# Reading a Nanobody Interface, One Swap at a Time

DUF2293 domain-containing protein, from the bacterium Brevundimonas, belongs to a family named for a domain of unknown function. The sequence used here may be only one domain of the full protein. The binder is a nanobody, a single antibody domain that reaches its target mostly through three loops, CDR1, CDR2 and CDR3. Every structure and every outcome below was computed, and nothing was measured in a laboratory.

Target sequence: MARRRKRKRSTFSEVEVREHISRHHQTCPAEFADAYALRIASRTWDPPTTLGHAVGLTIQNDVRHRFTDYDRLLRVPGLTRDEARLIVAGDVRSITRRWEEAG

Starting nanobody: QVQLQESGGGLVQAGGSLRLSCATSTHAFYTYSMAWFRQAPGKEREFVAVLRNIDDKTDYANSVKNRFTISRDNAKNTVYLQMNSLKPEDTAVYYCAAKTGTLDLRDPDEYDNWGQGTQVTVSS

Residues are numbered sequentially along each chain as shown, not by an antibody scheme.

The site on the target mixes grease and charge. F32, F67, I95 and W99 offer hydrophobic surface, R66, R72 and R98 are positive, and E31, D69 and D91 are negative. Most of these residues sit in helices, with P29 and T68 in loops. In the starting model, the binder's CDR1 lay over P29, F32 and F67, its CDR2 reached F67, D91, I95 and R98, and its CDR3 ran along T68 and D69.

Each step below changed the best design so far, called the parent.

## CDR3 along F67, T68 and D69

Step 1 was G101->L, in the middle of CDR3. The binder's G101 made only light contact with the target's F67, T68 and D69. Predicted affinity fell, and the parent stayed. The model could not place the leucine variant with confidence, so there are no new contacts to read. A likely reason is that a bulky side chain has little room so close to the target.

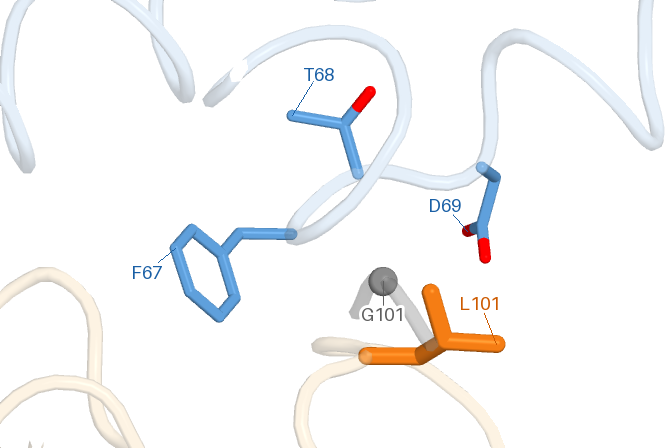
Close-up of G101->L near target residues F67, T68 and D69, with the old side chain in gray, the new one in orange and the target in blue. Dashes in these pictures mark polar contacts in a single prediction; the discussion ignores those that don't recur across predictions.

Step 2 moved toward the end of CDR3 with D112->Y. The binder's D112 had no lasting contact with the target. Predicted affinity was essentially unchanged, and the parent was kept. Y112 found no steady partner either. Small gains appeared elsewhere, with I54 touching the target's S94 and L103 touching L73, but they did not shift the ranking. The simplest inference is that this position lies outside the working interface.

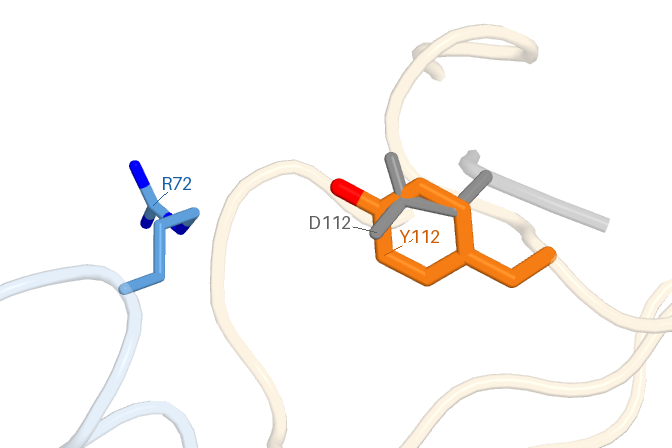
Close-up of D112->Y, with target residue R72 drawn.

Step 3 was T100->G. The side chain of the binder's T100 hydrogen-bonded to the backbone of the target's T68. Predicted affinity rose, and the G100 design became the new parent. The swap gave up that hydrogen bond, and G100 kept only slight contact with R66, F67, T68 and D69. T102 also lost a hydrogen bond to D91. In return, T26 hydrogen-bonded to E31, T31 reached W99 and Y32 met F67. Glycine is small and flexible, which may have let the binder settle more closely, though the contacts do not prove it.

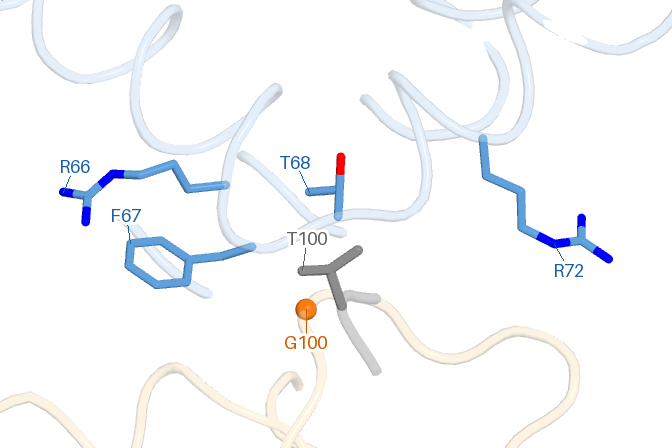
Close-up of T100->G near target residues R66, F67, T68 and R72.

## CDR1 beside F32, R98 and W99

Step 4 was Y30->D, in CDR1. In the parent, the side chain of the binder's Y30 hydrogen-bonded to the backbone of the target's T27. Predicted affinity rose again, and D30 was carried forward. The new residue formed a salt bridge with R98, and its backbone hydrogen-bonded to the same arginine. Elsewhere, D56 lost its own salt bridge with R98, E110 traded R72 for R75, and T102 gained a hydrogen bond to D69. A compact polar residue seems to suit this spot better than a large ring, but this swap alone cannot show how much the negative charge matters.

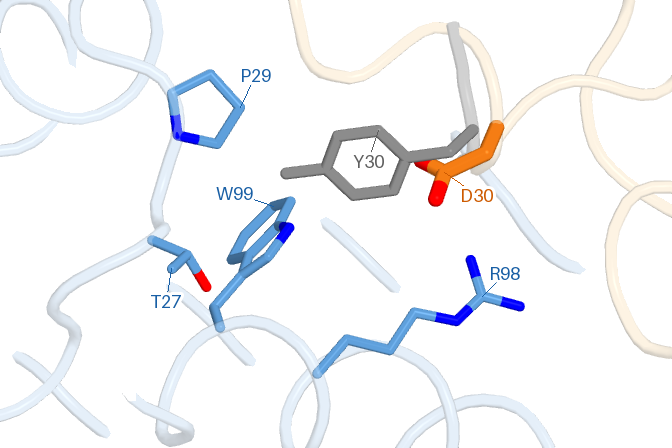
Close-up of Y30->D near target residues T27, P29, R98 and W99.

Step 5 was A28->F, two positions earlier. The binder's A28 nestled against the target's P29 and F32. Predicted affinity fell, so alanine remained. F28 left both of those neighbors and leaned on W99 instead. T26 lost its hydrogen bond to E31, and the backbone of N53 lost its bond to R98. The large ring was probably too big for alanine's place, despite the aromatic surface nearby.

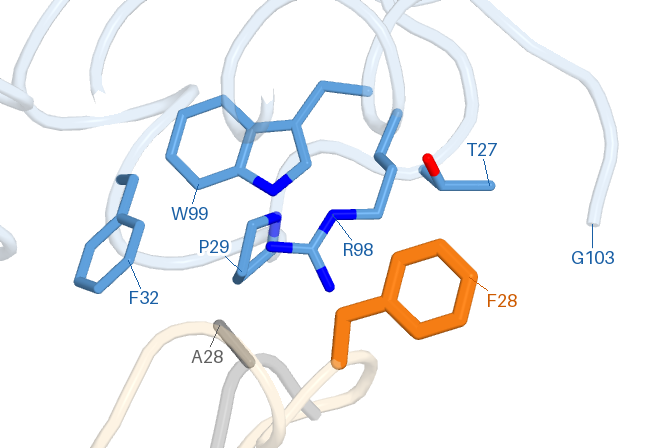
Close-up of A28->F near target residues P29, F32, R98 and W99.

Step 6 made three swaps together: T31->P and Y32->W in CDR1, and T102->V in CDR3. The binder's T31 and Y32 both rested on the target's F67, while T102 hydrogen-bonded to D69 through its backbone and its side chain. Predicted affinity rose, and all three swaps joined the parent. P31 now covered F32, F67 and W99, and W32 stayed on F67. V102 kept the backbone bond to D69 but lost the side-chain one. D30 also hydrogen-bonded to W99, K99 formed a salt bridge with D69, and E110 returned to R72. Added hydrophobic contact with the aromatic cluster is a plausible reason, but the trio cannot be split into separate credits.

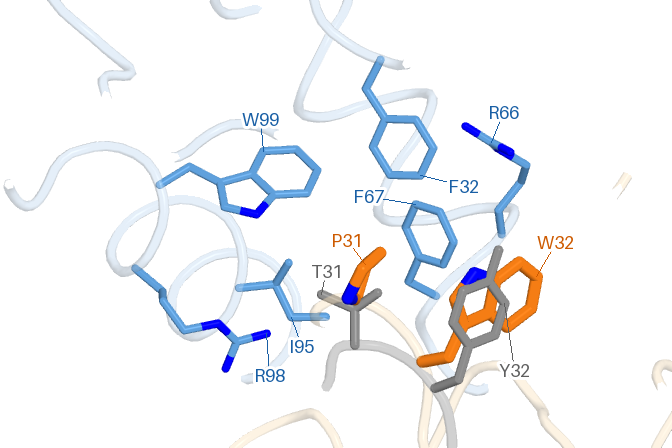
Close-up of T31->P and Y32->W near target residues F32, F67 and W99.

## CDR3 between R72 and F67

Step 7 was E110->S. The binder's E110 formed a salt bridge with the target's R72. Predicted affinity barely moved, and the parent kept its glutamate. S110 made no steady contact, and the salt bridge between K99 and D69 vanished too, while H27 settled against E31. The E110 salt bridge therefore seems to count for little in this prediction.

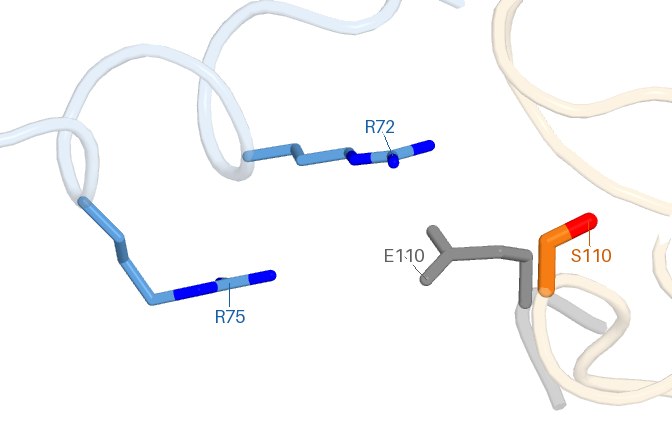
Close-up of E110->S near target residues R72 and R75.

Step 8 returned to the middle of the loop with G101->D. In this parent, the backbone of the binder's G101 hydrogen-bonded to the backbone of the target's F67. Predicted affinity fell sharply, and glycine stayed. As with leucine here, the model gave no trustworthy placement for the variant. Since a greasy side chain and a charged one both did badly, the likeliest shared problem is having a side chain here at all.

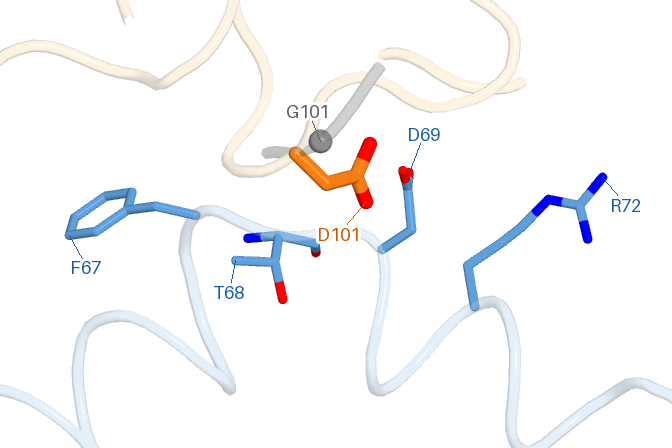
G101->D laid onto the earlier design's pose, near target residues F67, T68, D69 and R72.

## Across the F67 ridge, from P31 to L103

Step 9 was P31->I. The binder's P31 covered the target's F32, F67 and W99. Predicted affinity fell, and proline was retained. I31 kept all three contacts and added I95, so lost hydrophobic contact cannot be the explanation. Nearby, D30 gave up its hydrogen bonds to R98 and W99 but gained a salt bridge with R98, and the backbone of N53 lost its bond to R98. Proline's stiffness may help hold CDR1 in a useful shape.

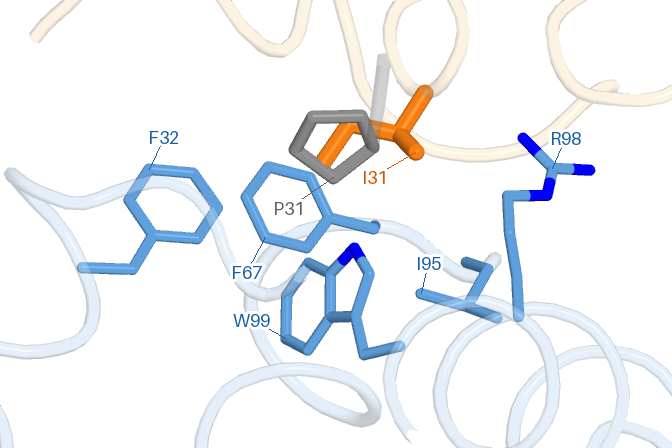
Close-up of P31->I near target residues F32, F67, I95, R98 and W99.

Step 10 was L103->T, in CDR3. The binder's L103 lay against the target's D69 and hydrogen-bonded to it through its backbone. Predicted affinity fell, and the parent was unchanged. T103 still touched D69 and hydrogen-bonded to both D69 and R72 through its side chain, but the backbone bond was gone, as was the salt bridge between K99 and D69. The new polar bonds apparently did not make up for losing leucine's larger hydrophobic side chain.

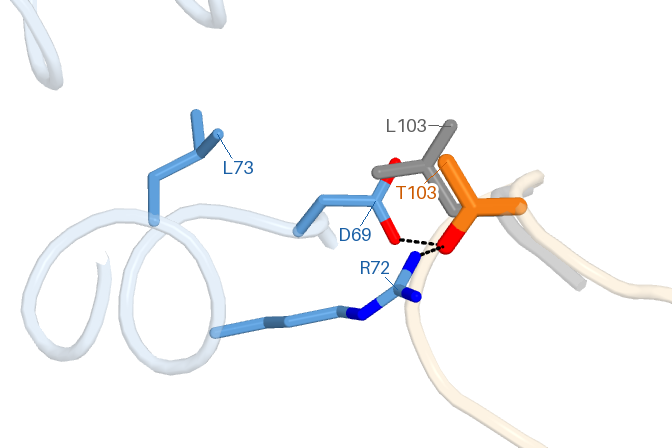
Close-up of L103->T near target residues D69, R72 and L73.

Step 11 was D30->N, which removed a negative charge while keeping a similar size. The binder's D30 hydrogen-bonded to the target's R98 through its backbone and to W99 through its side chain. Predicted affinity held level, and the parent kept D30. N30 made no steady contact, while D56 formed a salt bridge with R98. That replacement may have offset the loss, and it suggests that a charge at position 30 is not essential.

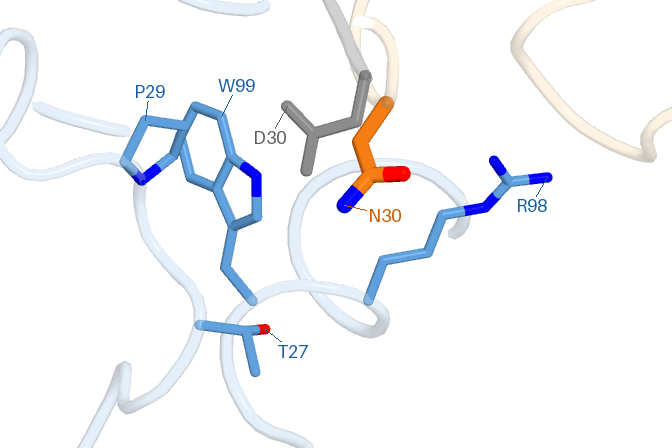
Close-up of D30->N near target residues T27, P29, R98 and W99.

Step 12 was L103->V, a milder change at a position already tested. The binder's L103 had the same contacts with the target's D69 as before. Predicted affinity fell, and leucine stayed. V103 preserved the backbone bond and the contact with D69, and even touched R72, while H27 met E31. The listed contacts do not explain the drop. Valine, like threonine, is smaller than leucine, so lost bulk is a reasonable guess.

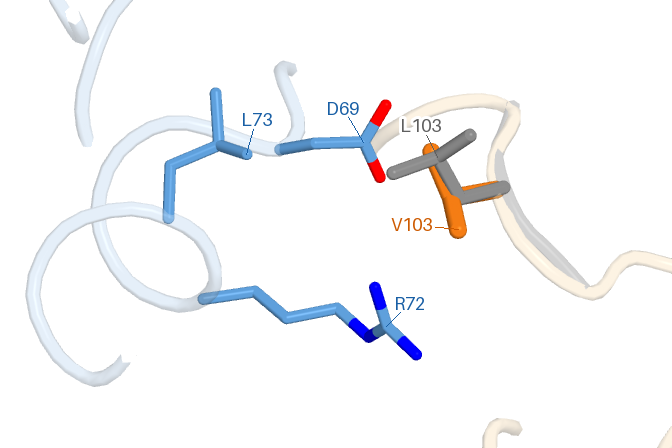
Close-up of L103->V near target residues D69, R72 and L73.

Step 13 was V102->P, next door. The backbone of the binder's V102 hydrogen-bonded to the target's D69. Predicted affinity dropped steeply, and valine stayed. P102 rested on T68 instead, the bond to D69 disappeared, and so did the backbone pairing between G101 and F67. D30 regained a salt bridge with R98, without rescuing the design. Proline stiffens a chain and limits its backbone hydrogen bonding, which probably disturbed this stretch of the loop.

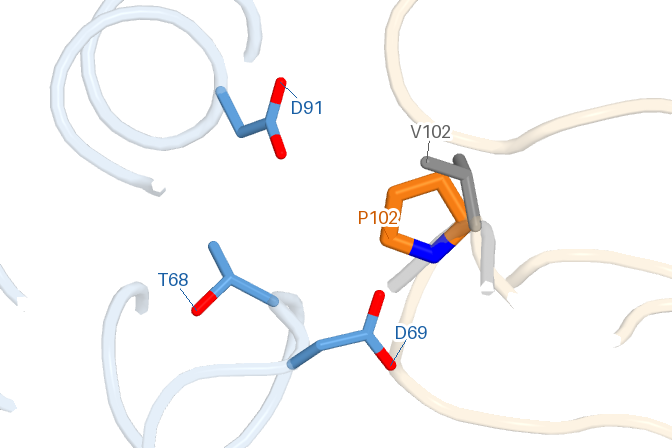
Close-up of V102->P near target residues T68, D69 and D91.

## CDR1 from F29 to W32, with G100 opposite

Step 14 was F29->L, in CDR1. The binder's F29 had no steady contact with the target. Predicted affinity rose, and L29 entered the parent. The leucine did not touch the target either. H27 came to rest on E31, and D30 formed a salt bridge with R98. Any benefit is presumably indirect, perhaps through the shape of CDR1, but the contacts do not settle the matter.

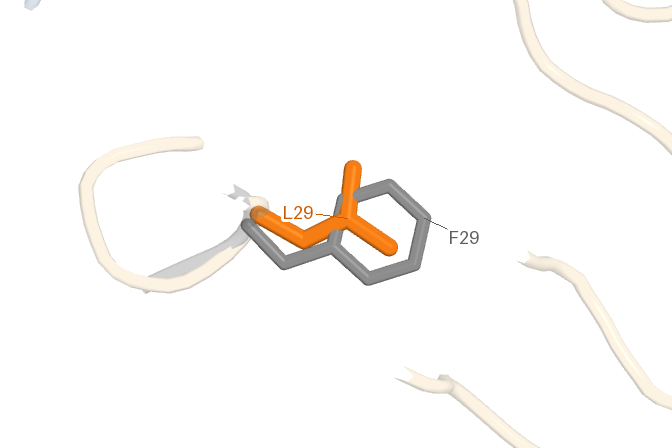
Close-up of F29->L, with no target residue near enough to be drawn.

Step 15 again made three swaps together: P31->T, W32->Y and G100->T. The binder's P31 covered the target's F32, F67 and W99, W32 sat on F67, and G100 made light contact around R66 to D69. Predicted affinity fell dramatically, and none of the three was kept. T31 lost F32, and Y32 hardly met F67. T100 hydrogen-bonded to the backbone of R66 and touched F67, but the G101 pairing with F67 was lost, along with bonds from A28 to E31 and D30 to W99. Weaker hydrophobic cover is a fair inference, though the blame cannot be divided among the swaps.

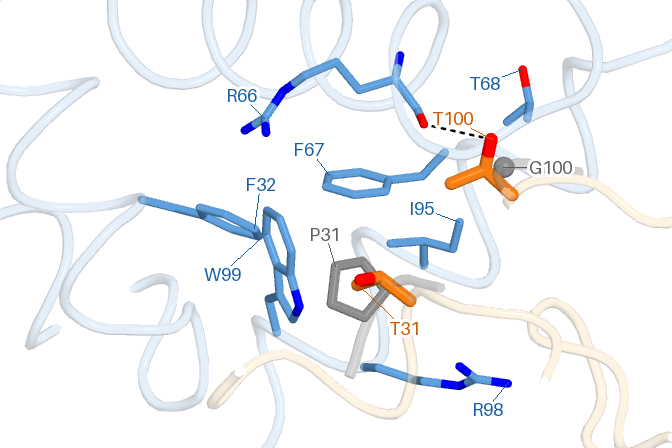
Close-up of P31->T and G100->T near target residues F32, R66, F67, T68 and W99.

Step 16 was P31->G, on its own. The binder's P31 again covered the target's F32, F67 and W99. Predicted affinity fell heavily, and proline stayed. G31 only grazed F67 and R98. A28 lost its backbone bond to E31, D30 its bond to W99, and I54 its contact with I95. Without a side chain, glycine cannot cover the aromatic cluster, and its flexibility may add to the problem.

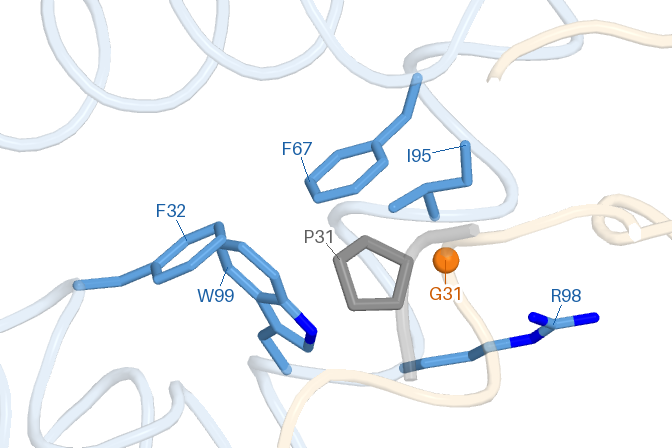
Close-up of P31->G near target residues F32, F67, I95, R98 and W99.

The best design overall was therefore the parent set at step 14. It differs from the start by F29->L, Y30->D, T31->P, Y32->W, T100->G and T102->V, and its predicted affinity is far higher than the starting design's.

Final nanobody: QVQLQESGGGLVQAGGSLRLSCATSTHALDPWSMAWFRQAPGKEREFVAVLRNIDDKTDYANSVKNRFTISRDNAKNTVYLQMNSLKPEDTAVYYCAAKGGVLDLRDPDEYDNWGQGTQVTVSS

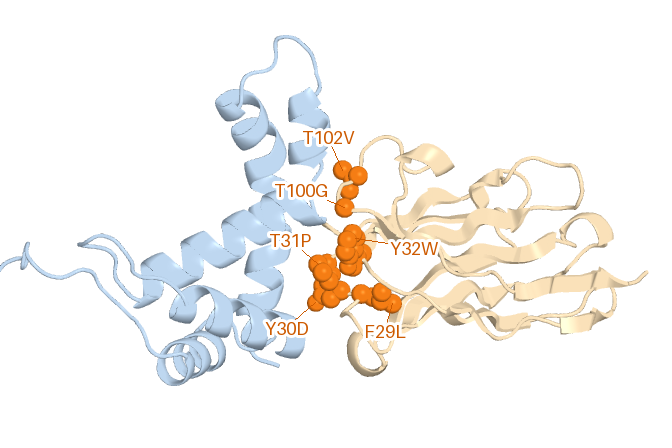
The whole final complex, with the target in pale blue, the binder in pale orange and the side chains that differ from the start as orange spheres.

## What this target wants from a binder

The predictions favor a CDR1 that covers the target's F32, F67 and W99. Proline at 31 is the best-supported choice, since isoleucine did worse and glycine much worse. Tryptophan at 32 looks suitable against F67, but it was only tested alongside other swaps. Position 28 favors small alanine over phenylalanine. Position 30, near R98, favors aspartate over tyrosine, with asparagine about equal. Leucine at 29 helps for reasons the contacts leave open.

In CDR3, the predictions favor glycine at 101, close to F67, where both side chains tried did worse. Glycine at 100 also beat threonine when tested alone. Position 102 needs a residue that keeps its backbone bond to D69, so proline is best avoided, while valine's edge over threonine was never isolated. Position 103 favors leucine's full bulk over valine or threonine. Positions 110 and 112 tolerated the single swaps tried.

In CDR2, N53 and I54 link the final model to F67, D91, I95 and R98, but neither was varied, so their importance remains an inference. The broader lesson is that gaining a contact is not enough: several swaps added hydrogen bonds or hydrophobic touches and still lost predicted affinity. The predictions favor a snug, well-shaped loop over a longer list of contacts.